The target is a CMP/dCMP-type deaminase domain-containing protein.

Target sequence: MNDQGKQFLKLAIEQAKKSVEQGGFPAGAVIVKDGKIVSKAVSIGFIHNDPSGHAETAAIREACKSLKTVNLEDAVMYESIECCVMCFSVAYWAGVSKIVYACKKTPEMVAKHYYEGTTNNLTLNNENNRQIELVFASEFEQESLKVIQDWESQGGFNKK

Starting antibody Fv, numbered sequentially along each chain: VH: EVQLVQSGAEVKKPGSSVKVSCKASGGSFSGSIDNWVRQAPGQGLEWMGGIIPEFGSANYAQKFQGRVTITADESTSTAYMELSSLRSEDTAVYFCAREEFKDGKIKDIWGQGTMVTVSS VL: QSVLTQPPSASGTPGLRVTISCSGSSSNIGVYDVNWYQHLPGTAPKLLIHSNNKRPSGVPDRFSGSKSGTSASLAISGLQSEDEADYYCAAYDSSLDETVFGGGTKLTVL

In silico complex, binder last:
Amino acid sequence: MNDQGKQFLKLAIEQAKKSVEQGGFPAGAVIVKDGKIVSKAVSIGFIHNDPSGHAETAAIREACKSLKTVNLEDAVMYESIECCVMCFSVAYWAGVSKIVYACKKTPEMVAKHYYEGTTNNLTLNNENNRQIELVFASEFEQESLKVIQDWESQGGFNKK
Amino acid sequence: EVQLVQSGAEVKKPGSSVKVSCKASGGSFSGSIDNWVRQAPGQGLEWMGGIIPEFGSANYAQKFQGRVTITADESTSTAYMELSSLRSEDTAVYFCAREEFKDGKIKDIWGQGTMVTVSS
Amino acid sequence: QSVLTQPPSASGTPGLRVTISCSGSSSNIGVYDVNWYQHLPGTAPKLLIHSNNKRPSGVPDRFSGSKSGTSASLAISGLQSEDEADYYCAAYDSSLDETVFGGGTKLTVL
């Protein structure tokens, strides 16, 4: 991953921190097309009473709205944490070509209900008629996990 | 308090299979992972695999891939580990252990262990 | 076979301090929390330390854990004869998608 891609992934992690500051789940996403940021988002579902308002879906919606298209062909999505099935499928329908993520979905996260279930995105991707390139940026995993850990220390879903 | 009670000791012939049960009394299937760990005589602890019992999703150590099957039955609060194509080196004490993730804390509960002896 | 390396043995003097090391990598200890287990032969293992440095209820405060980079350490102060046991570190490894144990350290109290 080149220096520009590292900067975009750090921005996605910054969005996750901002999400926590606003009372949301620690997830952030950045949509890049032609080397330019088209959108970035935090988790907004609680703000808009929208169960689909995950950071990834919100970022894709904003990118599509801003560009006046439903097709983000050749766009790269940078995300602080591996997306759930919903957000992966939204990226598919939007024509996103590549997803770069800083933090893997783990059995512990599934057990804690941070994800809807155990579906592996690689398996789901291979079954689709178009594949999205999936890149795990392991060098950023500790930084992204710390955002989640800080959110958990503040009470996580039980924060008042 | 949650307790894990395992099935009794077994003596098996090489090439056969063994299925060890682990029944939870109390506690929650939600928010937990059940791990299977063994210790052969004179050896250290060895992780075999685990399952998220609420979802039935299991993962296995590469060493046991293809020979081990881990399942869970939520209705009976029981997890199972089946090891096939047994060899003498599979002689060990087999433990189930539950990690419960609740209120920012980790609770760790171990079964009493099940001795499996593989001999001809 | 273990990706987490521990010394196979350690010894300590009653009343003094002993440490047990655990060496891993950026795919395990460098990212994920370390647990420590005490194992007395003939019994089930017991969790001594979780989340790198936290003690479950009932574990004396003379047991402590720490982590730096890709290495972890268990320390036992005020060493007592009942601390003679096998000690294991454990962590999740993202490259293997497995929980891994260290090889274990047999602690002798002299």

All structures and binding outcomes here are computed predictions, not assay measurements.

The first round makes heavy-chain G31R, and this binder should bind the target more avidly than the starting sequence. Gly31, in CDR-H1, only grazes target Ala111 and His113. Arginine's long side chain lies against His113 and hydrogen bonds to it and to the Lys112 backbone, which probably explains the gain. Elsewhere, light-chain Ser94 gains a hydrogen bond to target Glu141 and light-chain Asp97 a salt bridge to Lys104, while heavy-chain Phe55 loses touch with His113. The variant becomes the parent sequence.

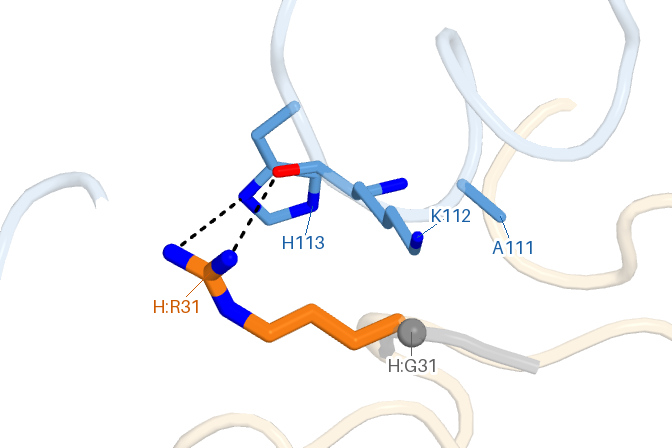
Heavy-chain G31R beside target Ala111, Lys112 and His113, with the old side chain gray, the new one orange and target residues blue. Dashes in these pictures mark polar contacts in a single prediction; the discussion ignores those that don't recur across predictions.

Light-chain V31Q is predicted to be strongly destabilizing for binding. Val31, in CDR-L1, rests against target Glu141, Gln142 and Leu145. The glutamine variant cannot be placed reliably on the target, so its contacts are unknown. A compact nonpolar group may suit this helix surface better than a longer, polar one. Valine stays.

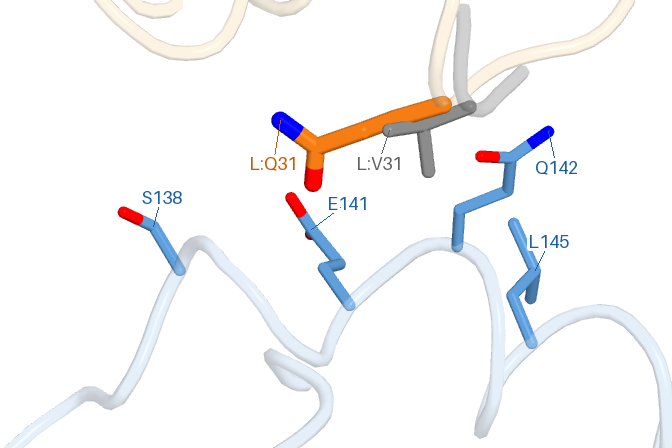
Light-chain V31Q, laid onto the parent's pose, near target Glu141, Gln142 and Leu145.

With heavy-chain F101Y/light-chain G30Q, predicted binding comes out weaker than for the parent sequence. In CDR-H3, either ring contacts target Glu108, Ala111 and Lys112. In CDR-L1, Gln30 keeps glycine's backbone hydrogen bond to target Gln142 and adds another through its side chain. However, light-chain Tyr32 loses contact with target Thr106, and the Asp97 salt bridge to target Lys104 disappears. These losses may outweigh the new bond, but neither mutation can be blamed individually. Both are dropped.

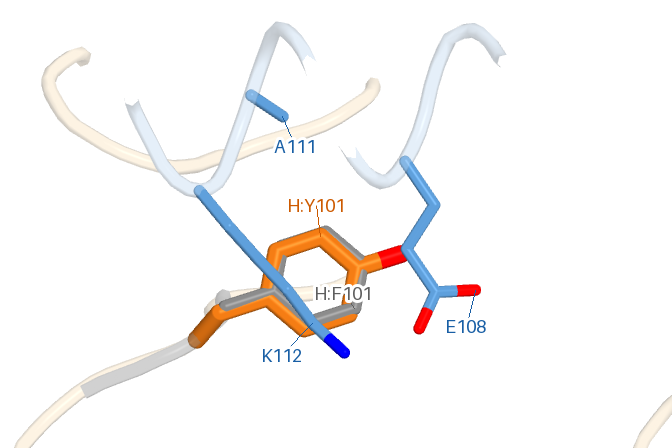
Heavy-chain F101Y with target Glu108, Ala111 and Lys112.

For heavy-chain S57E, the predicted binding verdict is favorable. Serine and glutamate at this CDR-H2 position both lean on target Thr118, so the contacts do not explain the improvement. Glu57 joins Arg31 in the parent sequence.

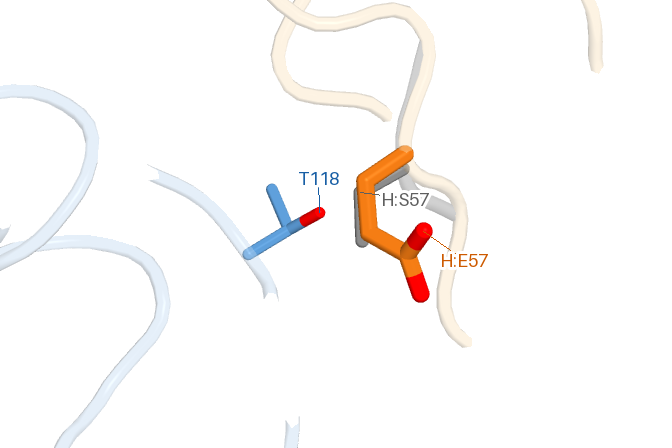
Heavy-chain S57E beside target Thr118.

The binder with light-chain D97E is expected to bind less avidly than the parent sequence. Both acids form a salt bridge from CDR-L3 to target Lys104. Glutamate's extra methylene may make the pairing costlier to hold in place, though the contacts show no difference. Aspartate is retained.

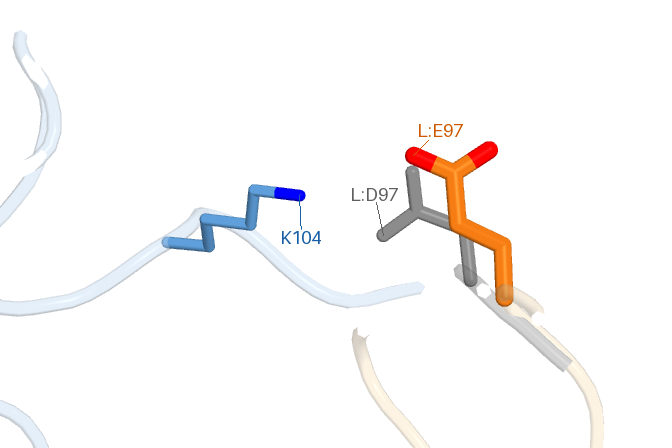
Light-chain D97E with target Lys104.

Heavy-chain S30G is modelled as destabilizing for binding. Ser30, in CDR-H1, brushes target His113, whereas glycine makes no lasting contact. Heavy-chain Phe55 also loses contact with target Thr118. Glycine allows more backbone freedom, so it may loosen a loop that serine helps to position. The mutation is discarded.

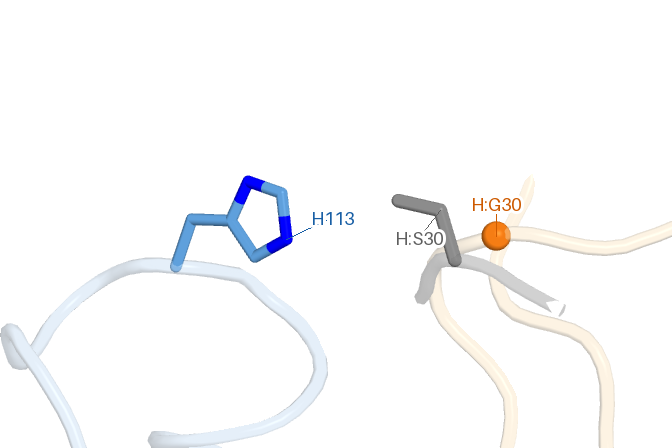
Heavy-chain S30G near target His113.

With heavy-chain D103P/light-chain S94N, computed binding comes out stronger than for the parent sequence. In CDR-H3, Asp103 has no persistent partner, while proline lightly touches target Asn158 and may stiffen the loop. In CDR-L3, Asn94 preserves serine's backbone hydrogen bond to target Lys104 and its hydrogen bond to Glu141, and also reaches Phe136. Light-chain Tyr32 gives up its packing against target Thr106 and Glu141. Either mutation could be responsible for the gain, and both enter the parent sequence.

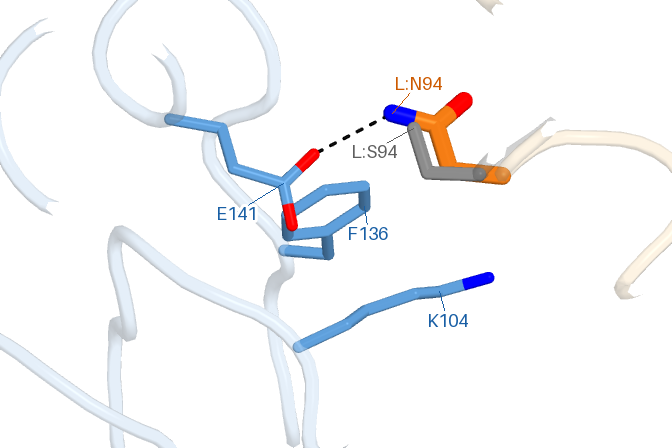
Light-chain S94N among target Lys104, Phe136 and Glu141.

For light-chain G30N/N94Y, the predicted verdict is unfavorable. Asn30 simply maintains the backbone hydrogen bond to target Gln142. Tyr94 keeps the backbone bond to target Lys104 and spreads across Phe136, Ser138 and Glu141, but no longer hydrogen bonds to Glu141. Trading that bond for bulk may be the cost, although the effect of replacing Gly30 cannot be separated from it. Neither mutation is kept.

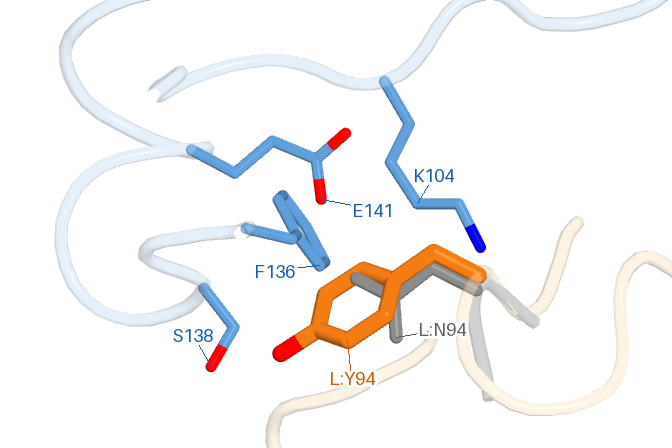
Light-chain N94Y with target Lys104, Phe136, Ser138 and Glu141.

The binder with heavy-chain F55T should bind less avidly than the parent sequence. In the parent, the Phe55 ring of CDR-H2 covers target Val110, His113 and Gly117. Threonine holds none of these contacts, and nearby heavy-chain Ile52 loses touch with target Ala111. The small polar side chain seems unable to fill the space the ring occupies, so phenylalanine remains.

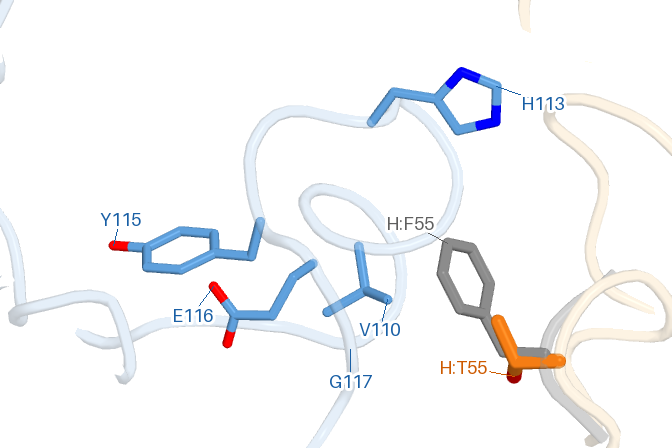
Heavy-chain F55T near target Val110, His113 and Gly117.

Light-chain T99W is predicted to destabilize binding. Neither threonine nor tryptophan at this CDR-L3 position engages the target consistently, so the contacts offer no explanation. The large indole might disturb the antibody's own loop packing. Thr99 stays.

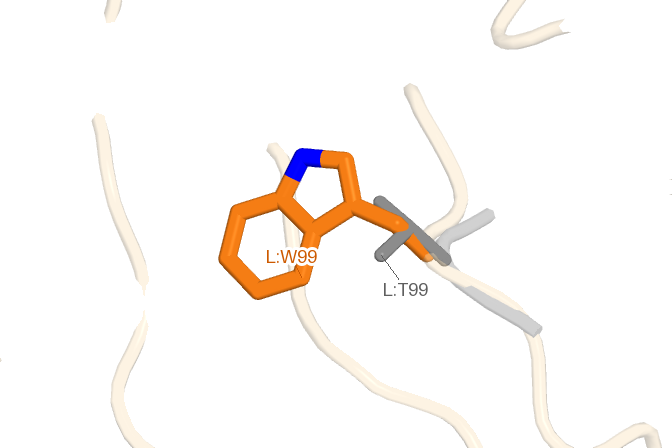
Light-chain T99W, with no target residue close enough to be drawn.

With heavy-chain E54W, predicted binding comes out far weaker than for the parent sequence. Glu54, in CDR-H2, both lies against target His113 and hydrogen bonds to it. Tryptophan keeps the packing but loses the bond, and heavy-chain Arg31 loses its own hydrogen bond to His113. This suggests that glutamate supports a polar network around the histidine that an aromatic surface cannot replace. The mutation is rejected.

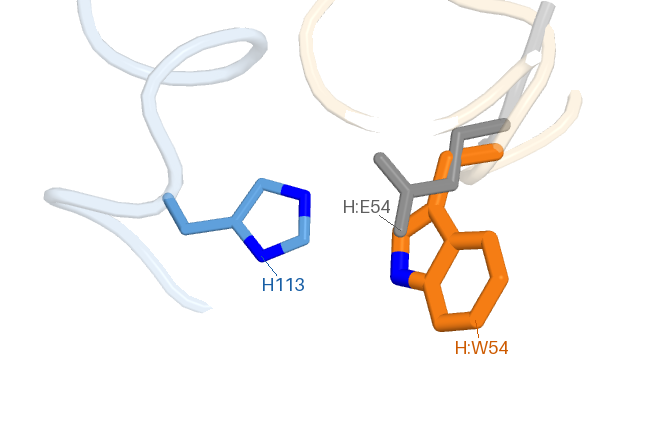
Heavy-chain E54W beside target His113.

For light-chain D33I, the computed verdict is strongly unfavorable. Aspartate and isoleucine at this CDR-L1 position each just skim target Gln149, while heavy-chain Phe55 loses contact with target His113 in the variant. These small differences hardly account for so large a drop. The aspartate may matter for its charge or for the shape of the loop, and it is kept.

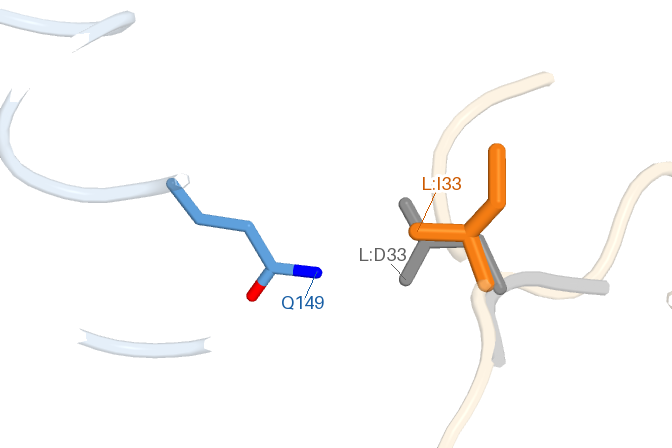
Light-chain D33I near target Gln149.

The binder with heavy-chain S32V should bind about as avidly as the parent sequence. Both side chains make only glancing contact from CDR-H1 with target Ala111, so the added nonpolar surface apparently finds little to bury against. The parent sequence is unchanged.

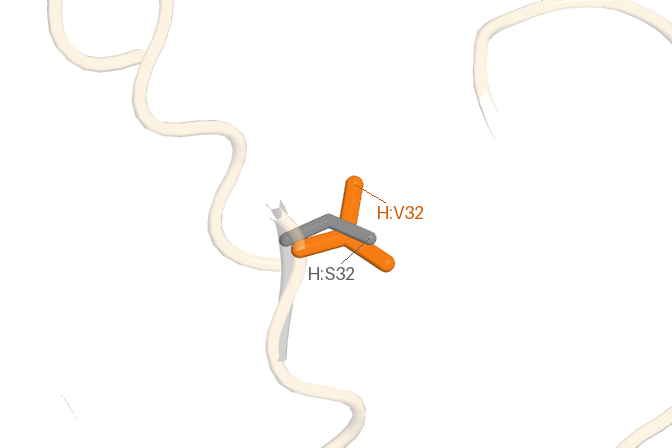
Heavy-chain S32V, with no target residue near enough to appear.

Heavy-chain F55Y is predicted to be roughly neutral for binding. Tyrosine retains the contact with target Val110 and exchanges His113 and Gly117 for Thr118. Set beside the threonine result, this suggests that a large ring matters more here than its exact partners. Phe55 is retained.

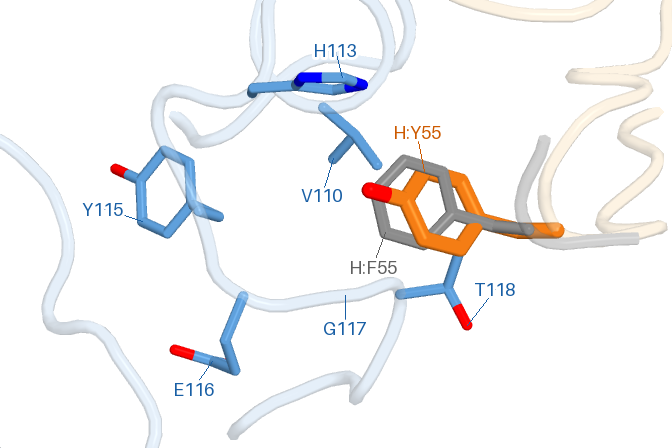
Heavy-chain F55Y with target Val110, His113, Gly117 and Thr118.

The best design carries heavy-chain G31R/S57E/D103P and light-chain S94N. It is predicted to bind far better than the starting antibody, and its interface is modelled with confidence.

Final sequence: VH: EVQLVQSGAEVKKPGSSVKVSCKASGGSFSRSIDNWVRQAPGQGLEWMGGIIPEFGEANYAQKFQGRVTITADESTSTAYMELSSLRSEDTAVYFCAREEFKPGKIKDIWGQGTMVTVSS VL: QSVLTQPPSASGTPGLRVTISCSGSSSNIGVYDVNWYQHLPGTAPKLLIHSNNKRPSGVPDRFSGSKSGTSASLAISGLQSEDEADYYCAAYDNSLDETVFGGGTKLTVL

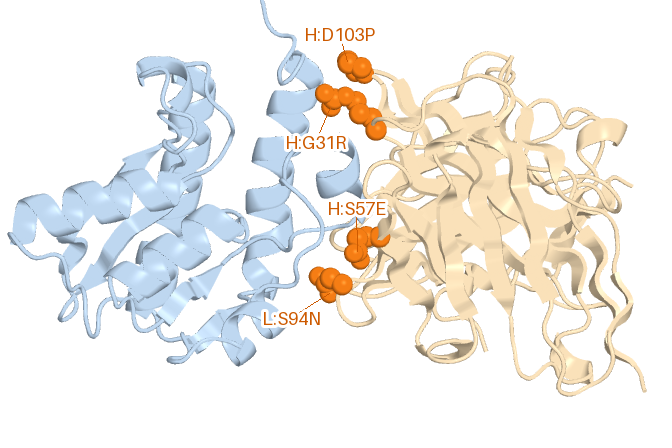
The final complex, with the target pale blue, the binder pale orange and the side chains that differ from the start shown as orange spheres.

The predictions favor a heavy chain that surrounds target His113 with hydrogen-bonding partners, Arg31 and Glu54, and keeps serine over glycine at position 30. Beside these, nonpolar heavy-chain residues cover the target surface from Pro107 to Gly117: Ile33, Ile52, Phe101 and an aromatic ring at position 55. Heavy-chain glutamate is preferred to serine at position 57, next to target Thr118.

On the light chain, the favored arrangement has compact Val31 and hydrogen-bonding Tyr32 at target Glu141, the Gly30 backbone at Gln142, and Tyr92 against Thr106 and Pro107. A small polar residue at light-chain position 94 links target Lys104 and Glu141, while the short acid Asp97 pairs with Lys104. Asn94 and heavy-chain Pro103 are supported only as a pair.

The predictions argue most strongly against glutamine at light-chain position 31 and against replacing heavy-chain Glu54 or light-chain Asp33 with a hydrophobic residue. They also disfavor removing the ring at heavy-chain position 55, lengthening the acid at light-chain position 97, or adding bulk at light-chain position 99, where it finds no target surface to meet.